# Antibody Fv variants against a plasmid stabilization protein

The target is a plasmid stabilization protein from the Patescibacteria group, and the sequence used here may be a single domain of it. The site combines a helical face bearing aliphatic and aromatic side chains with strands and loops rich in arginine.

Target sequence: MQIDPDVFKTLRKIPRYDAEALLAVVRLLPADPYFGDIQKMKGEENTWRRRVGAYRIFYKIKVAEKVLLVFRVERRTSKMY

Starting design: VH: QVQLQESGPGLVKPSETLSLTCTVSGFSVSDYELHWVRQAPGKGLEWLGVINDDGDTKYNTPFTSRLTISVDTSKNQFSLKLSSVTAADTAVYYCARVDFTEFDHWGQGTLVTVSS VL: EIVLTQSPDFQSVTPKEKVTITCRASQSVGLLLHWYQQKPDQSPKLLIKHASTLQSGIPSRFSGSGSGTDFTLTINSLEAEDAATYYCQQGLKKPVTFGQGTKLEIK

In silico complex, binder last:
């Protein structure tokens, strides 16, 4: 599993305890990448969005390379952090 | 102040549809996950389902054929309909809000009795 | 579906004693385990989120610990007002699930 540095920039902008819990979810993602509250993203090869409460985790699965890349995390509410 | 309040009939006949409304204040229904949870007398908490901030729904497996959760953004309300009820559906029904994945605010609950 | 098993189901306790309640998940939930207090005829009240983070307005005698599958709620120096039923809840996967509850009574 690889995590884009931009994800850590976003994690620094949200409440610390949410960021810690969310990072724990990201670490579980390789064991369960296709189950749960997910949506395949249009126009992107093997790119997925996973909903966890108010947060969305965006990841790409590179099957040939056996890599899961988490490249974006965001909050879907208008609540600013 | 964040507040959720359940309303609806307290008595429903078997085979009919249970219908409840949750009226919220202090936040917009379009900004949060909105859930229904019930508790049969003397029993634990049972999750029924959710309507997400984008209008998508998910229901607990036993209820997928009978449960509908919907939202009315103009009234800042969301609702539950449970069809074909039996005595097993007698419970206190709660509406609740999820912030991250925790229920941070709950309604006061409303008892619905299913009886002839 | 992630099953949460609490222990004990019931405990009768003396004021000022330390109380420990456990929650075991059937698979890892990371830190997404939350604790609620429910008093008779009341709705549940969030006590602890993310395994160990105390919710605003909750007394410091409440604490939580654990990660993955094994979690603990601790009440240091029990007070009479803490007589209630306590539930754990996982937020990692749908369906959302609760533990069966732990009822605390005062001796």
């Amino acid at each position: 599993m690889q995590i884009d540095p931009d994800v850590f920039k976003t994690l620094r902008k949200i409440p610390r305890y949410d960021a810690e819990a969310l990072l724990a979810v990201v670490r579980l993602l390789p064991a369960d990448p296709y189950f749960g509250d997910i949506q395949k993203m249009k126009g992107e090869e093997n790119t997925w969005r996973r909903r966890v409460g108010a947060y969305r985790i965006f990841y790409k699965i590179k099957v040939a390379e056996k890599v899961l890349l988490v490249f974006r995390v965001e909050r879907r509410t208008s609540k600013m952090y | 102040q964040v507040q959720l309040q359940e309303s609806g009939p307290g008595l429903v006949k078997p085979s009919e549809t249970l219908s409840l409304t949750c009226t919220v204040s202090g936040f917009s229904v379009s900004d949060y996950e909105l859930h229904w949870v019930r508790q049969a007398p003397g029993k634990g908490l049972e999750w029924l389902g959710v309507i997400n901030d984008d209008g998508d729904t998910k229901y607990n497996t036993p209820f997928t054929s009978r449960l509908t959760i919907s939202v009315d953004t103009s009234k800042n309300q969301f609702s539950l309909k449970l069809s074909s009820v039996t005595a097993a559906d007698t419970a206190v029904y709660y509406c609740a809000r999820v912030d991250f994945t925790e229920f941070d605010h709950w309604g006061q609950g409303t008892l619905v009795t299913v009886s002839s | 579906e992630i099953v949460l098993t609490q222990s004990p189901d019931f405990q009768s306790v003396t004021p000022k004693e330390k109380v420990t309640i456990t929650c075991r998940a059937s698979q890892s939930v990371g830190l997404l385990l939350h604790w609620y207090q429910q008093k008779p005829d009341q709705s549940p009240k969030l006590l602890i989120k993310h395994a160990s983070t105390l919710q605003s307005g909750i007394p410091s005698r409440f604490s939580g610990s654990g990660s993955g599958t094994d979690f603990t709620l601790t009440i240091n120096s029990l007070e009479a007002e803490d007589a209630a039923t306590y539930y754990c809840q996982q937020g990692l996967k749908k369906p959302v699930t609760f533990g069966q509850g732990t009822k605390l009574e005062i001796k």

Numbering is sequential along each chain shown, and heavy-chain and light-chain residues belong to the antibody. In the starting design, the light chain covers the target helix from Tyr17 to Leu28. Heavy-chain aspartates face target Arg51, Arg56, Arg75 and Arg76, while CDR-H3 sits between the helix and target residues Val52 to Tyr55. All structures and outcomes here come from computational predictions of the binding interface, and none is measured.

1. The trial puts valine in place of light-chain Leu31, a CDR-L1 residue resting against target Glu20, Ala21 and Ala24. With this substitution, predicted binding suffers greatly, and the starting design stays. The variant has no reliable pose, but a shorter side chain that branches next to the backbone plausibly fits the helix less well.

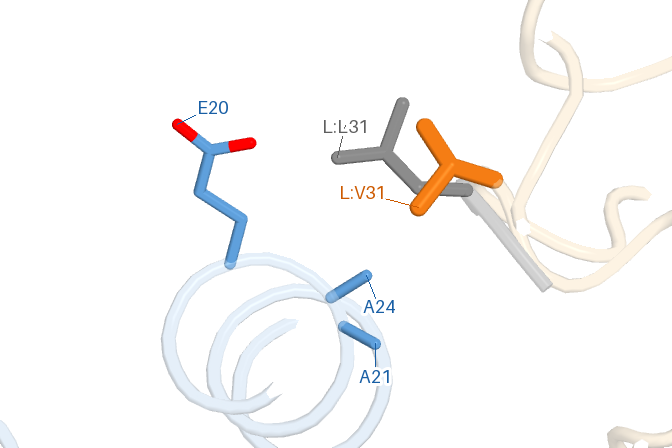
Valine (orange) in place of light-chain Leu31 (gray), with target Glu20, Ala21 and Ala24 in blue. Each close-up shows one of several predicted models, with close polar atoms joined by dashes; a bond that most other predictions lack is treated as absent in the text.

2. Tyrosine goes in place of light-chain Ser28, which only grazes target Leu28 from CDR-L1. The substitution is predicted to make the antibody a far weaker binder than the best design so far, so serine stays. No dependable pose emerges, and the slight original contact does not explain so large a loss.

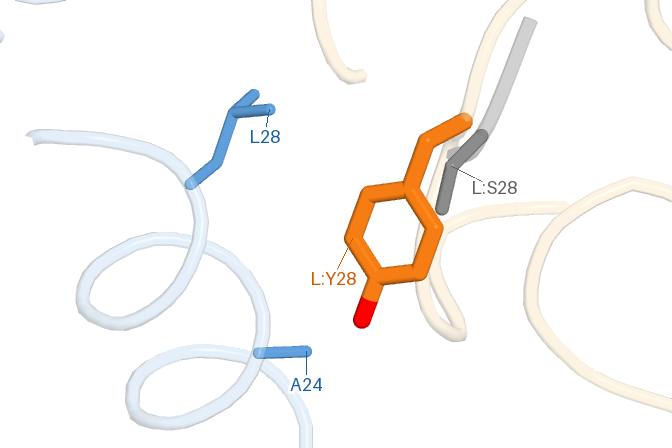
Tyrosine in place of light-chain Ser28, with target Ala24 and Leu28.

3. This variant has tryptophan in place of heavy-chain Asp56, a CDR-H2 residue that forms a salt bridge with target Arg51. It shows a loss of predicted affinity and is set aside. Its placement on the target is uncertain, though exchanging a carboxylate for a bulky neutral ring presumably costs the attraction to the arginine.

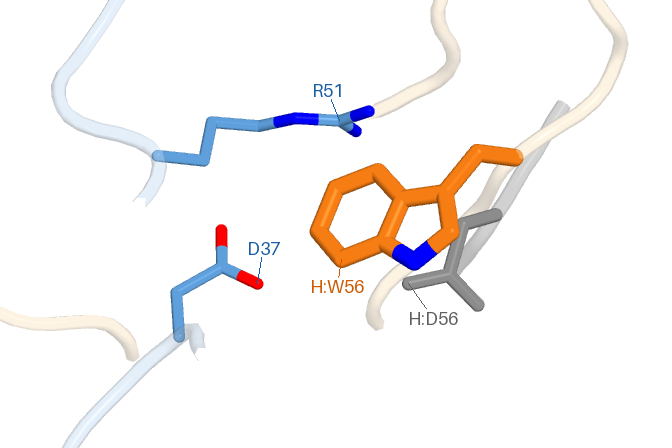
Tryptophan in place of heavy-chain Asp56, with target Asp37 and Arg51.

4. Lysine goes in place of light-chain Leu31, which lies against target Glu20, Ala21 and Ala24. Modelled binding suffers, and leucine is retained. Lysine could in principle pair with the glutamate, but there is no trustworthy pose to show it. A charged group is probably a poorer partner than leucine for the nonpolar alanines.

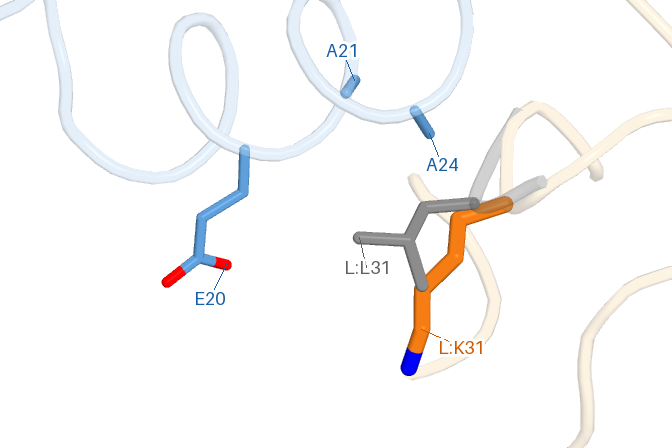
Lysine in place of light-chain Leu31, with target Glu20, Ala21 and Ala24.

5. The trial puts leucine in place of heavy-chain Glu33, the CDR-H1 residue touching target Gly53. This is expected to leave the antibody binding much more weakly than the best design so far, and glutamate stays. The variant cannot be placed with confidence. The position may need a polar or acidic group, although the glycine contact alone does not account for the result.

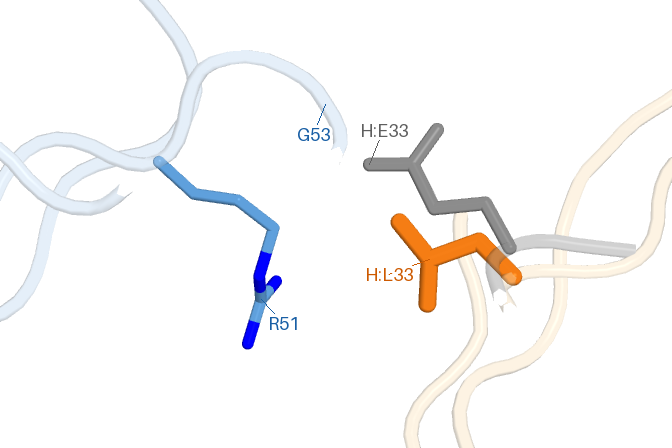
Leucine in place of heavy-chain Glu33, laid onto the earlier design's pose, with target Arg51 and Gly53.

6. Phenylalanine goes in place of light-chain Lys94, which forms a salt bridge from CDR-L3 to target Asp37. Predicted affinity is about level, and the best design so far is unchanged. The antibody adopts a different pose, with the phenylalanine against target Arg16. The tie therefore compares different arrangements and does not show that the salt bridge is dispensable in the original one.

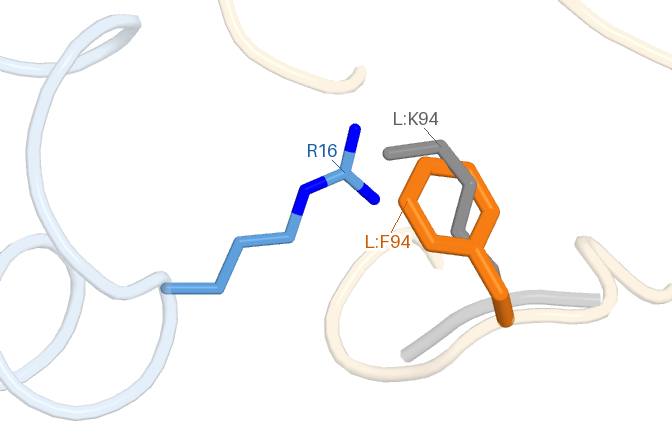
Phenylalanine in place of light-chain Lys94, with the earlier antibody laid onto the new pose and target Arg16 drawn.

7. This variant has glutamate in place of heavy-chain Asp54, a CDR-H2 salt-bridge partner of target Arg51. Computed binding suffers, so aspartate is kept. The longer side chain still pairs with that arginine, lies along it and also bridges to target Arg49. However, heavy-chain Glu33 now sits near target Asp37, and repulsion between these acids may outweigh the added pairing.

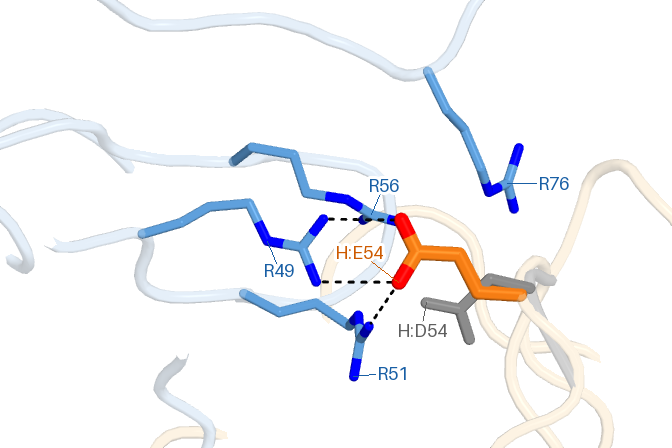
Glutamate in place of heavy-chain Asp54, with target Arg49, Arg51, Arg56 and Arg76.

8. Tyrosine goes in place of light-chain Leu31, over target Glu20, Ala21 and Ala24. The substitution is predicted to weaken binding sharply relative to the best design so far and is dropped. With no reliable pose to inspect, one possible reason is that the rigid ring is too large for the space leucine fills against the helix.

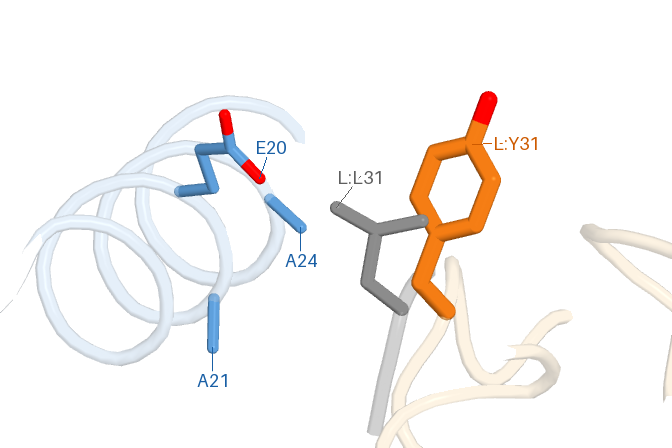
Tyrosine in place of light-chain Leu31, with target Glu20, Ala21 and Ala24.

9. The trial puts phenylalanine in place of light-chain Leu92, which meets target Val25 and Leu28 from CDR-L3. The variant loses predicted affinity, and leucine stays. The new contacts cannot be assigned reliably. Since both side chains are hydrophobic, size or shape is the likelier problem on this aliphatic patch.

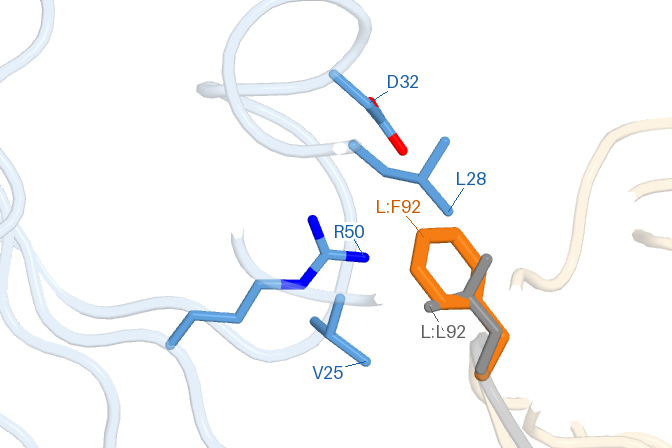
Phenylalanine in place of light-chain Leu92, with target Val25, Leu28, Asp32 and Arg50.

10. Leucine goes in place of light-chain Thr53, a CDR-L2 residue in contact with target Tyr17. Modelled binding is essentially unaffected, and the best design so far keeps threonine. Leucine touches the same tyrosine and finds no new partner, which suggests that extra hydrophobicity alone adds little here.

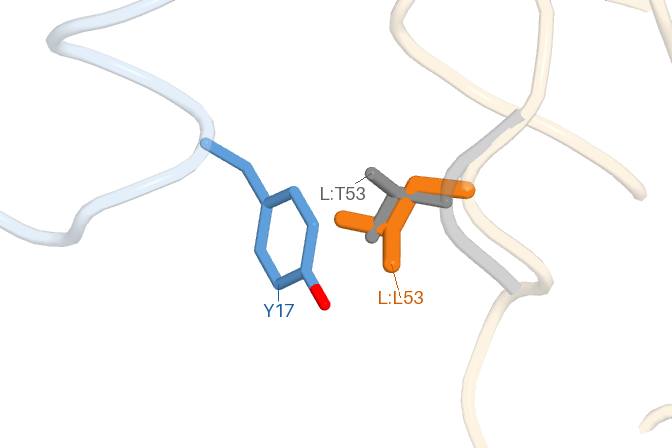
Leucine in place of light-chain Thr53, with target Tyr17.

11. This variant has tryptophan in place of light-chain Thr53, beside target Tyr17. The substitution is predicted to make the antibody a stronger binder, and the variant becomes the best design so far. Tryptophan covers target Arg16 as well as Tyr17, and light-chain Lys49 in the framework also comes against the tyrosine. The broad indole ring probably offers a packing surface that neither threonine nor leucine can supply.

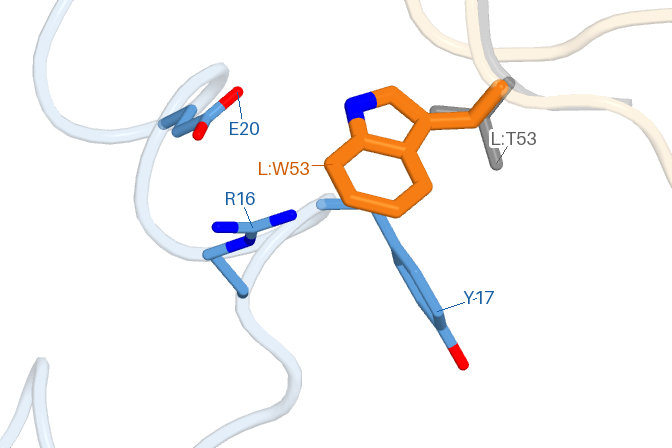
Tryptophan in place of light-chain Thr53, with target Arg16, Tyr17 and Glu20.

12. Isoleucine goes in place of light-chain Leu31, which spans target Glu20, Ala21 and Ala24. The result is a large loss of predicted affinity, so leucine remains. Isoleucine holds target Glu20 and Ala21 but misses Ala24. Elsewhere, heavy-chain Phe100 leaves target Asp18 and heavy-chain Glu33 approaches the like-charged target Asp37, although heavy-chain Asp31 gains contact with target Ser78. Because isoleucine matches leucine in size, branching next to the backbone, as in valine, seems to disturb the fit across both antibody chains.

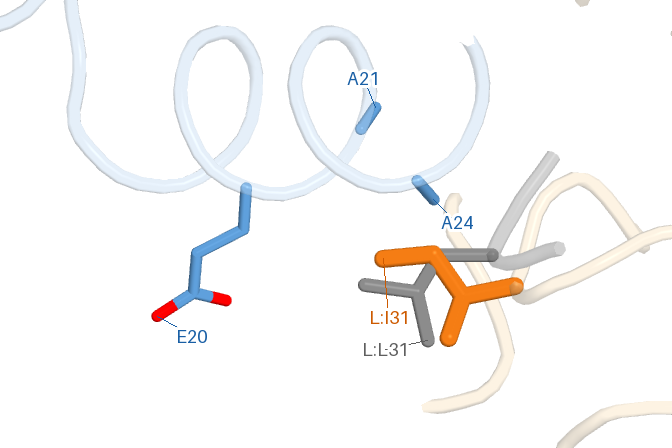
Isoleucine in place of light-chain Leu31, with target Glu20, Ala21 and Ala24.

13. The trial puts glutamine in place of heavy-chain Asn52, a CDR-H2 residue hydrogen-bonded to target Arg51 in the best design so far. Computed binding improves, and the substitution is carried forward. Glutamine keeps the hydrogen bond and also lies against the arginine, so its extra methylene likely gives a closer fit. Light-chain His50 shifts its hydrogen bond from target Asp18 to the backbone of target Tyr17 while resting against the aspartate. The gain comes despite heavy-chain Asp56 moving near target Asp37.

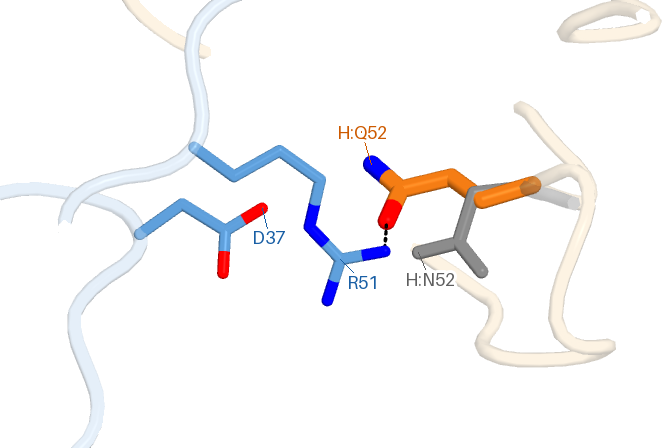
Glutamine in place of heavy-chain Asn52, with target Asp37 and Arg51.

14. Valine goes in place of heavy-chain Phe100, the CDR-H3 residue nestled among target Asp18, Ala21, Leu22, Val52 and Tyr55. This is expected to make binding far weaker than in the best design so far, and phenylalanine stays. Of those partners valine retains only Asp18, alongside a backbone hydrogen bond to target Gly53. Heavy-chain Asp99 loses its backbone bond to target Ala54, light-chain Leu31 slips off target Glu20 and Ala21, and heavy-chain Glu33 nears target Asp37. An underfilled pocket appears to unsettle the wider interface, despite some new light-chain contact with the helix.

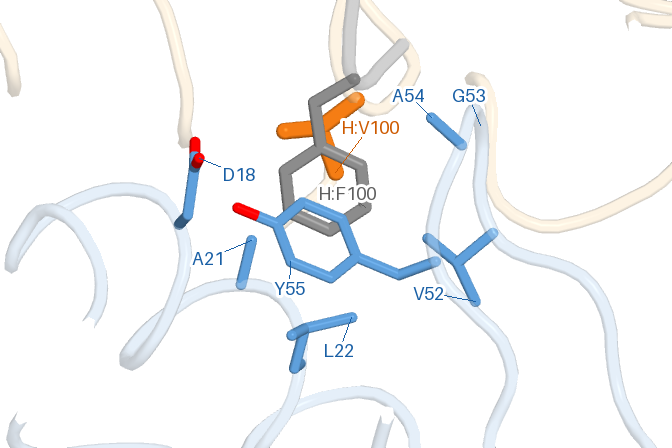
Valine in place of heavy-chain Phe100, with target Asp18, Ala21, Leu22 and Val52 to Tyr55.

15. This variant has arginine in place of light-chain Trp53, which lies over target Arg16 and Tyr17. Predicted affinity falls steeply, and tryptophan is kept. Arginine touches only the tyrosine, from which light-chain Lys49 withdraws. Heavy-chain Asp99 gains a salt bridge to target Lys79 but loses its backbone bond to target Ala54. Losing the broad ring is the likely cause, perhaps compounded by a positive charge near target Arg16.

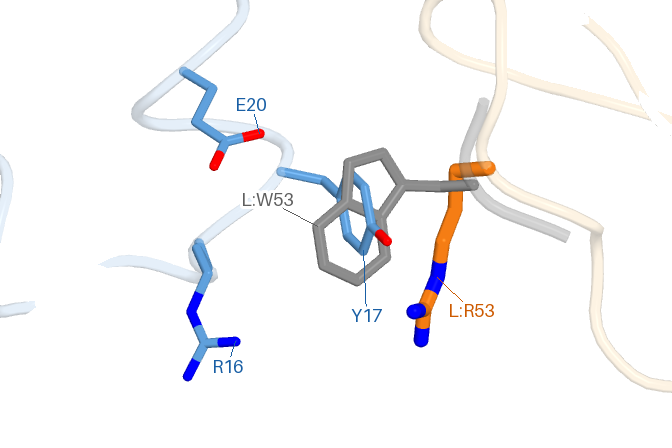
Arginine in place of light-chain Trp53, with target Arg16, Tyr17 and Glu20.

16. Aspartate goes in place of light-chain Lys93, a CDR-L3 residue salt-bridged to target Asp32. With this charge reversal, predicted binding improves, and the variant becomes the best design so far. The salt bridge is gone, but the aspartate settles against target Phe35, as do light-chain Gln27 and Leu92. Light-chain His50 returns its hydrogen bond to target Asp18, and heavy-chain Asp99 loses its backbone bond to target Ala54. The shorter side chain may let the light chain close around the phenylalanine, though this trial does not separate length from charge.

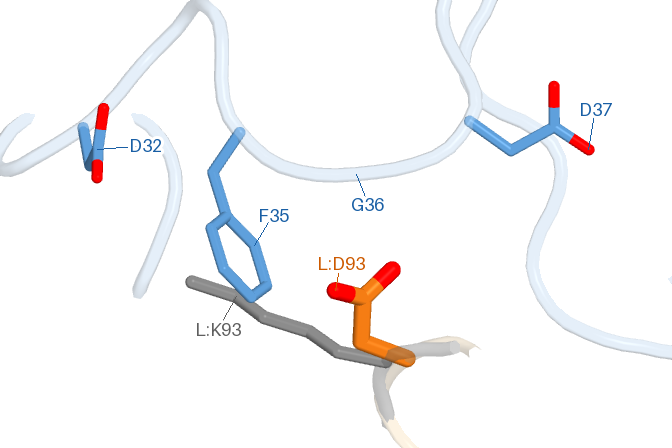
Aspartate in place of light-chain Lys93, with target Asp32, Phe35, Gly36 and Asp37.

The best design overall has tryptophan in place of light-chain Thr53, glutamine in place of heavy-chain Asn52 and aspartate in place of light-chain Lys93. Its predicted binding is far better than that of the starting design, and its interface is modelled with confidence.

Final design: VH: QVQLQESGPGLVKPSETLSLTCTVSGFSVSDYELHWVRQAPGKGLEWLGVIQDDGDTKYNTPFTSRLTISVDTSKNQFSLKLSSVTAADTAVYYCARVDFTEFDHWGQGTLVTVSS VL: EIVLTQSPDFQSVTPKEKVTITCRASQSVGLLLHWYQQKPDQSPKLLIKHASWLQSGIPSRFSGSGSGTDFTLTINSLEAEDAATYYCQQGLDKPVTFGQGTKLEIK

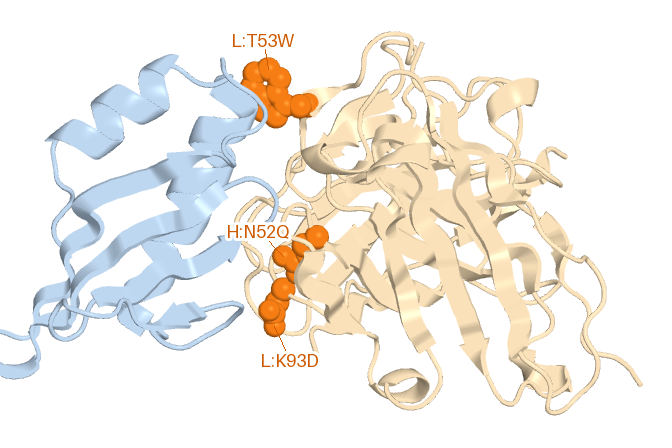
The whole final complex, with the target in pale blue, the antibody in pale orange and the side chains that differ from the start as orange spheres.

Against this target, the predictions favor a large aromatic side chain at heavy-chain position 100, filling the pocket lined by target Leu22, Val52 and Tyr55. They favor another at light-chain position 53, where tryptophan covers target Tyr17 and outperforms threonine, leucine and arginine. Along the rest of the helix they prefer leucine at light-chain positions 31 and 92. Aromatic replacements fare worse at both, as do valine, isoleucine and lysine at the former. At light-chain position 93, an aspartate that accompanies packing around target Phe35 is preferred to a lysine paired with target Asp32.

Around target Arg51, the predictions favor glutamine at heavy-chain position 52 and aspartates at heavy-chain positions 54 and 56. Heavy-chain Asp53 and Asp99 pair with other basic target residues, although no trial varies them. The models also argue against leucine at heavy-chain position 33 and tyrosine at light-chain position 28. Shifts that bring heavy-chain Glu33 close to target Asp37 are best avoided too, since each accompanies weaker predicted binding.